# Side-chain swaps in a minibinder against a Mur ligase domain

The target was a Mur ligase C-terminal domain-containing protein from Chloroflexota.

Target sequence: MTCATRWPRWWCVGEASGITVIDDYAHHPTEIQATLAAARQRFPGRRLWAVWQPHTFSRTRLMLDEFAASFAQADRVIALDIYASREADDPGINTAVVVERMGHSGAVYIPDRRTAAEYLLERLRPDDIVLTLGAGDGDAVGRWVLEGLQLTQGIKR

Starting binder: MTEEEALRIADEIIENRVGEFIKKAKKREEFDPDIDGDEELREFIDFIKEYIELFFKVAGLAPDKEELSRSVEARARRFLRRLSR

All structures and binding effects here were computed, and however plausible, they remain unmeasured predictions.

## F44->W and Y51->S

Together, F44->W and Y51->S were predicted to be strongly deleterious relative to the starting design, the first reference. In the binder's second helix, F44 had rested against target W10 and W11, while Y51 had touched A34 and hydrogen-bonded to T35 and the E31 backbone. The mutant could not be placed reliably, and the blame could not be divided between the swaps.

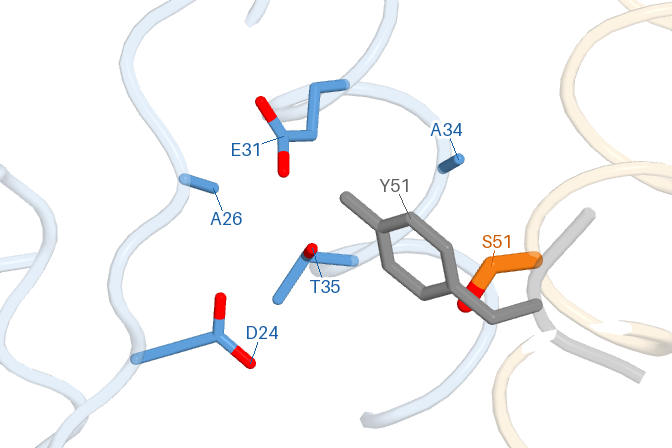
Y51->S near target E31, A34 and T35, with the old side chain gray, the new one orange and target residues blue. Throughout, dashed lines are the polar contacts of just the one model drawn; only those that persist from model to model count as bonds in the text.

## N16->L and A59->Q

The modelled interaction got much weaker with N16->L and A59->Q. Binder N16, in the first helix, had only grazed target Y25, as A59, in the second, had grazed T30. No trustworthy pose emerged, and such light original contacts did not explain the loss.

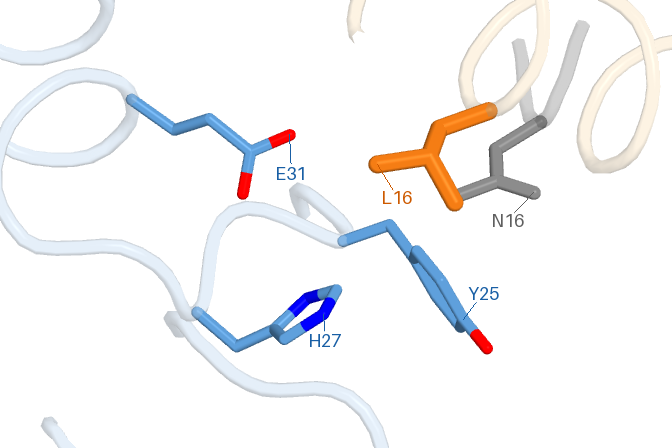
N16->L beside target Y25, H27 and E31.

## F55->M

The calculation disfavored F55->M. The ring in the binder's second helix had leaned on target T30, whereas methionine only brushed T30 and A34. Binder R28 reached target W10, but V58 lost T30 and E43 lost its salt bridge to target R9. Looser packing around T30 may have contributed.

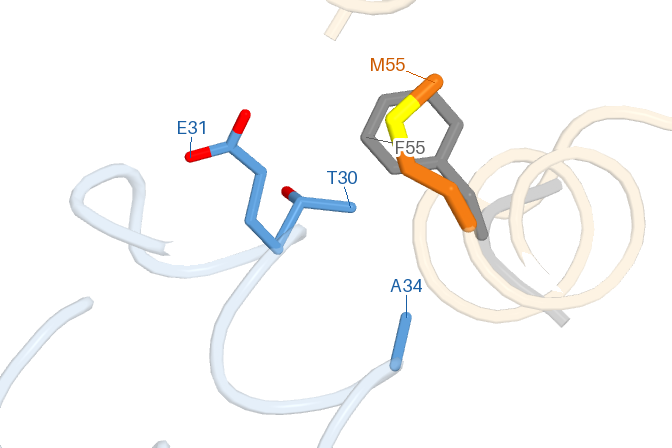
F55->M near target T30, E31 and A34.

## L54->T and F55->N

Pairing L54->T with F55->N was expected to hurt. Binder L54 had spanned A37, A38 and Q41 on a target helix, while the shorter threonine reached only A34. N55 kept the T30 contact and added hydrogen bonds to T30 and the E31 backbone. These may not have repaid the lost hydrophobic cover, though neither swap was tested alone.

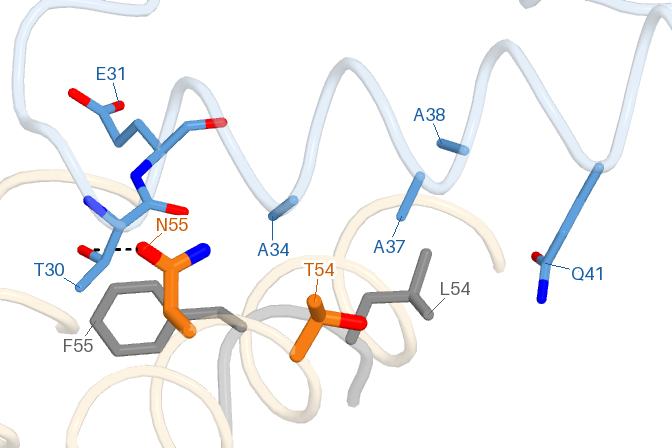
L54->T and F55->N facing target T30, E31, A34, A37, A38 and Q41.

## Y51->W

Y51->W was predicted to be deleterious. Tryptophan lay against target E31 and A34 and still hydrogen-bonded to T35, but gave up tyrosine's packing on T35 and its bond to the E31 backbone. The larger ring probably fitted this spot less well.

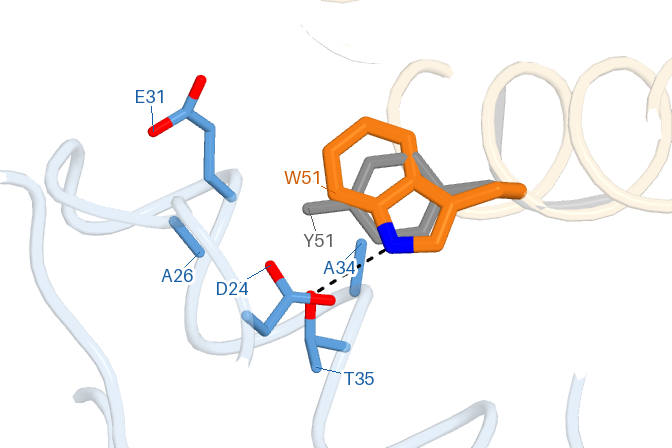
Y51->W among target E31, A34 and T35.

## E40->F

E40->F came out about neutral in the prediction, so the reference stayed. The glutamate, early in the binder's second helix, had touched R9 and W10 on a target loop. Phenylalanine kept only W10, while binder M1 picked up target T30. The acid appeared replaceable, at least by a ring.

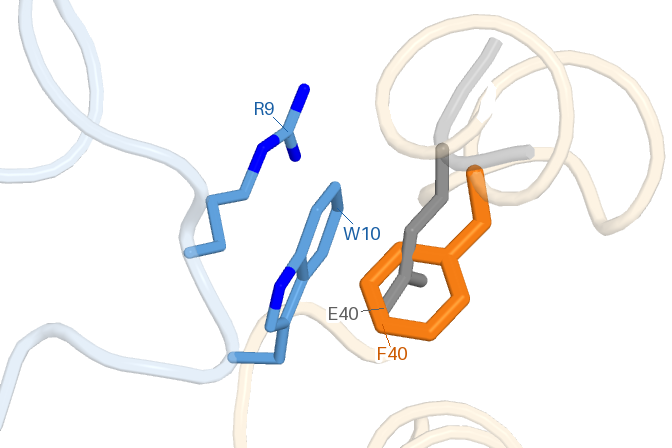
E40->F beside target R9 and W10.

## F55->R

With F55->R, the modelled interaction weakened. Arginine hydrogen-bonded to target T30 and touched A34, but the binder shifted. Its R75 formed salt bridges with target D24 and E31, while I13 left E31 and R17 left W11 and D24. The new charge pairs apparently did not make up for displacing the first helix.

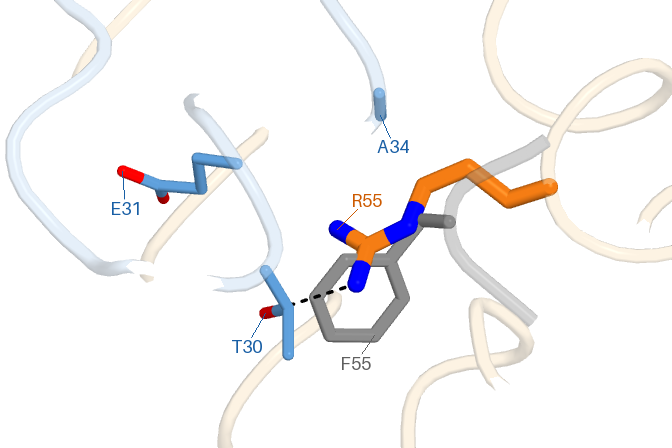
F55->R near target T30, E31 and A34.

## F55->V

The calculation treated F55->V as roughly neutral, and it was not kept. Valine still packed against target T30, although binder V58 lost its own contact there. An aromatic ring thus seemed optional at position 55.

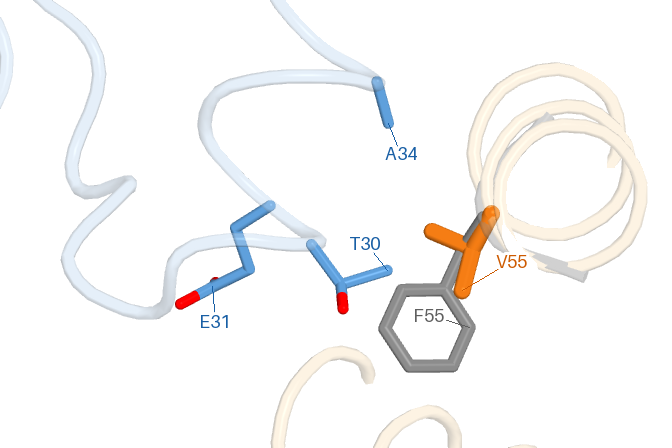
F55->V alongside target T30, E31 and A34.

## F55->L and V58->I

The combination of F55->L and V58->I was disfavored by the calculation. L55 held on to target T30, and I58, a helical turn along, added A34 to valine's T30 and Q33 contacts. Binder L54, however, lost target Q41. Extra bulk at 58 may have crowded the helices, but the leucine could equally have been responsible.

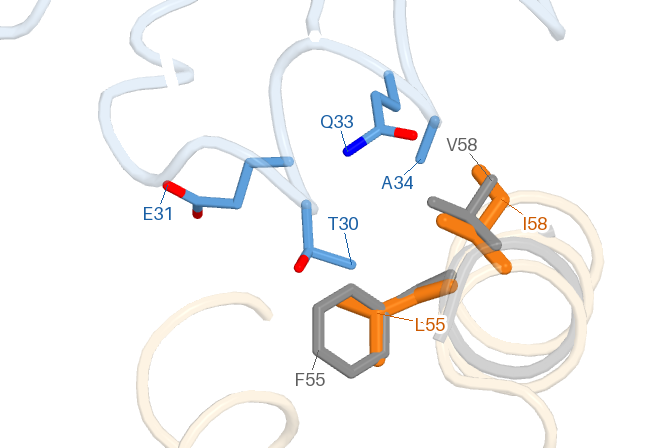
F55->L and V58->I opposite target T30, E31, Q33 and A34.

## R17->E

Reversing a charge with R17->E was expected to hurt. From the binder's first helix, arginine had lain against target W11 and formed a salt bridge with D24. The mutant's placement was too uncertain to read contacts from, but an acid facing D24 would plausibly be repelled.

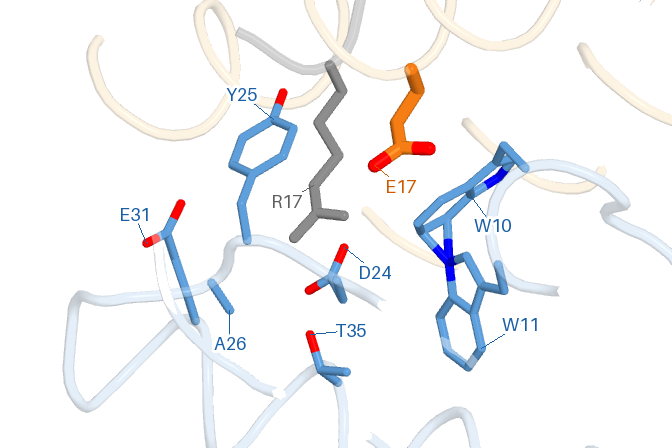
R17->E near target W11, D24 and E31.

## E40->L

The modelled interaction got weaker with E40->L. Like phenylalanine earlier, leucine kept target W10 and lost R9, so that loss alone could not account for it. This time the binder moved: I13 and R17 lost their partners, and binder E67 approached the like-charged target E31. Why leucine prompted the shift was unclear.

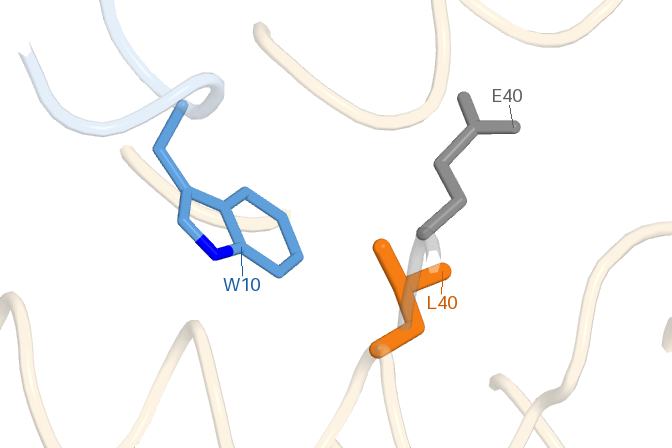
E40->L beside target W10, with the old binder laid onto the new pose.

## E20->R

E20->R was predicted to be beneficial, and the mutant became the reference. The glutamate in the binder's first helix had touched only target Y25. Arginine kept that contact, reached W11, and made both a salt bridge with D23 and a hydrogen bond to its backbone. Binder M1 also met target T30. A long, positive side chain probably suited the acidic D23 and D24 strand better than another acid.

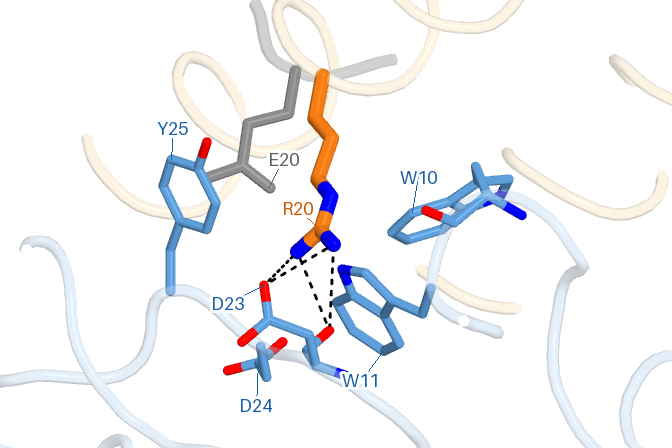
E20->R among target W11, D23, D24 and Y25.

## I9->L and R17->K

Added to that reference, I9->L and R17->K were expected to help, and both were carried forward. In the first helix, L9 packed against target H28 as isoleucine had, and K17 preserved the W11 contact and D24 salt bridge. Binder E40 lost target R9. The contacts did not explain the gain or show which swap supplied it, but lysine retained the charge that R17->E had reversed.

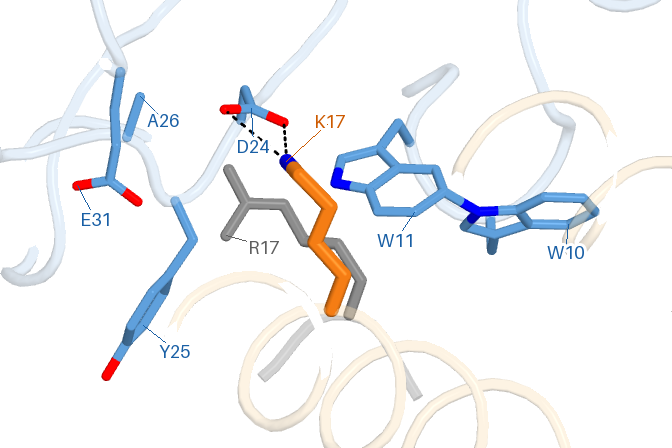
R17->K near target W11, D24 and E31.

## Y51->F

Y51->F was predicted to be about neutral and was left behind. Phenylalanine kept the packing on target A34 and T35 without the hydrogen bonds, while binder L54 lost Q41. Set beside the tryptophan result, this suggested that the ring's size and fit mattered more than its hydroxyl.

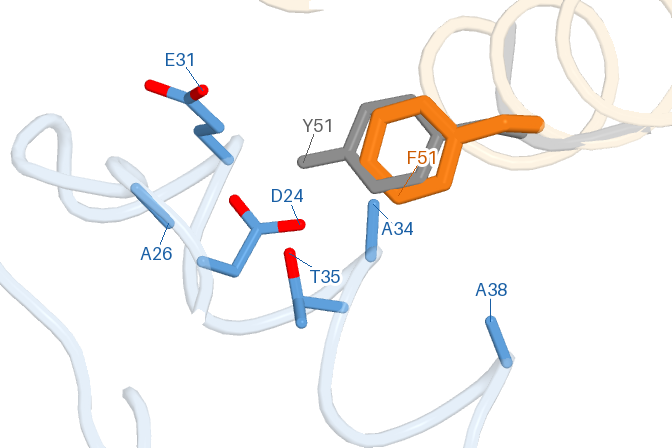
Y51->F facing target E31, A34 and T35.

## V58->A

The calculation favored V58->A, which joined the reference. Alanine let go of target T30 and kept Q33. Binder L54 gained target A34, although F47 lost a contact with W11. A smaller side chain may have let the helices settle together, consistent with the poorer showing of the mutant containing I58.

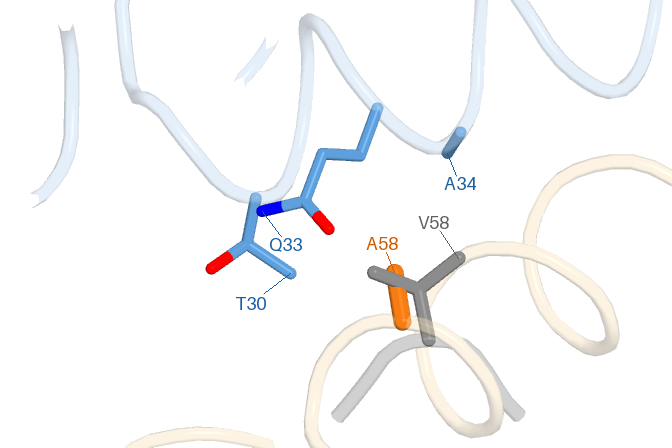
V58->A next to target T30, Q33 and A34.

## L54->F

L54->F was expected to hurt and was dropped. Phenylalanine touched the same target residues as leucine, A34, A37, A38 and Q41, so the contacts offered no explanation. Perhaps the rigid ring sat less comfortably on this alanine-rich surface.

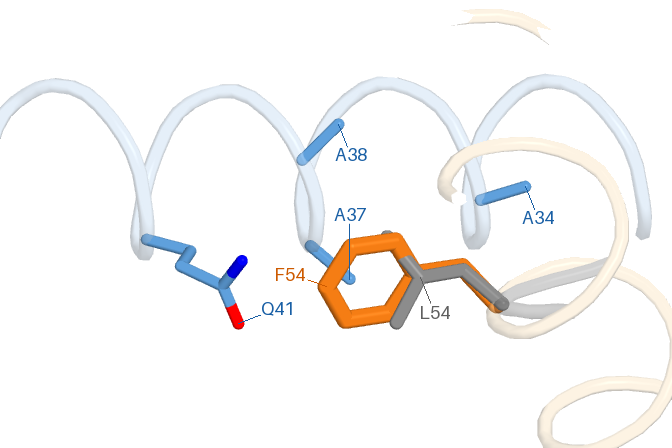
L54->F against target A34, A37, A38 and Q41.

## What this target wants from a binder

The best design carried I9->L, R17->K, E20->R and V58->A. Its modelled interaction was much stronger than the starting design's, with a confidently predicted interface.

Final binder: MTEEEALRLADEIIENKVGRFIKKAKKREEFDPDIDGDEELREFIDFIKEYIELFFKAAGLAPDKEELSRSVEARARRFLRRLSR

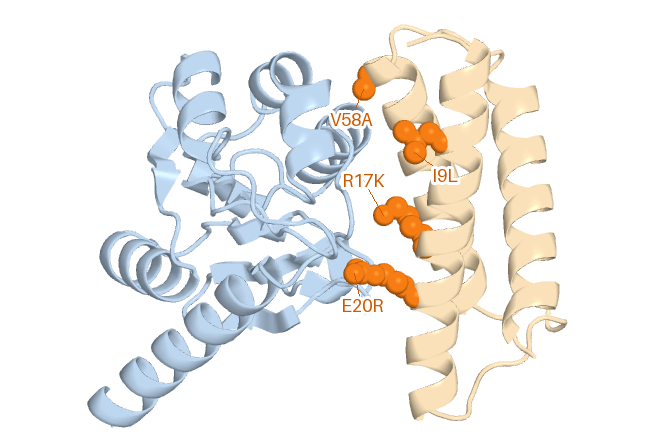
The final complex, with the target pale blue, the binder pale orange and side chains that differ from the start as orange spheres.

On the binder's first helix, the predictions favored positive side chains at 17 and 20, paired with target D24 and D23, with L9 and I13 resting on H28 and E31. Binder F21, K24, F44 and F47 covered the target loop running from W7 to W11, and E50 paired with R42, though none of these was varied alone.

On the second helix, the predictions favored modestly sized hydrophobic side chains against the target's T30 to Q41 stretch: tyrosine or phenylalanine at 51, leucine at 54, phenylalanine or valine at 55, and alanine at 58. They disfavored an acid at 17, leucine at 40, larger rings at 51 or 54, and methionine or arginine at 55.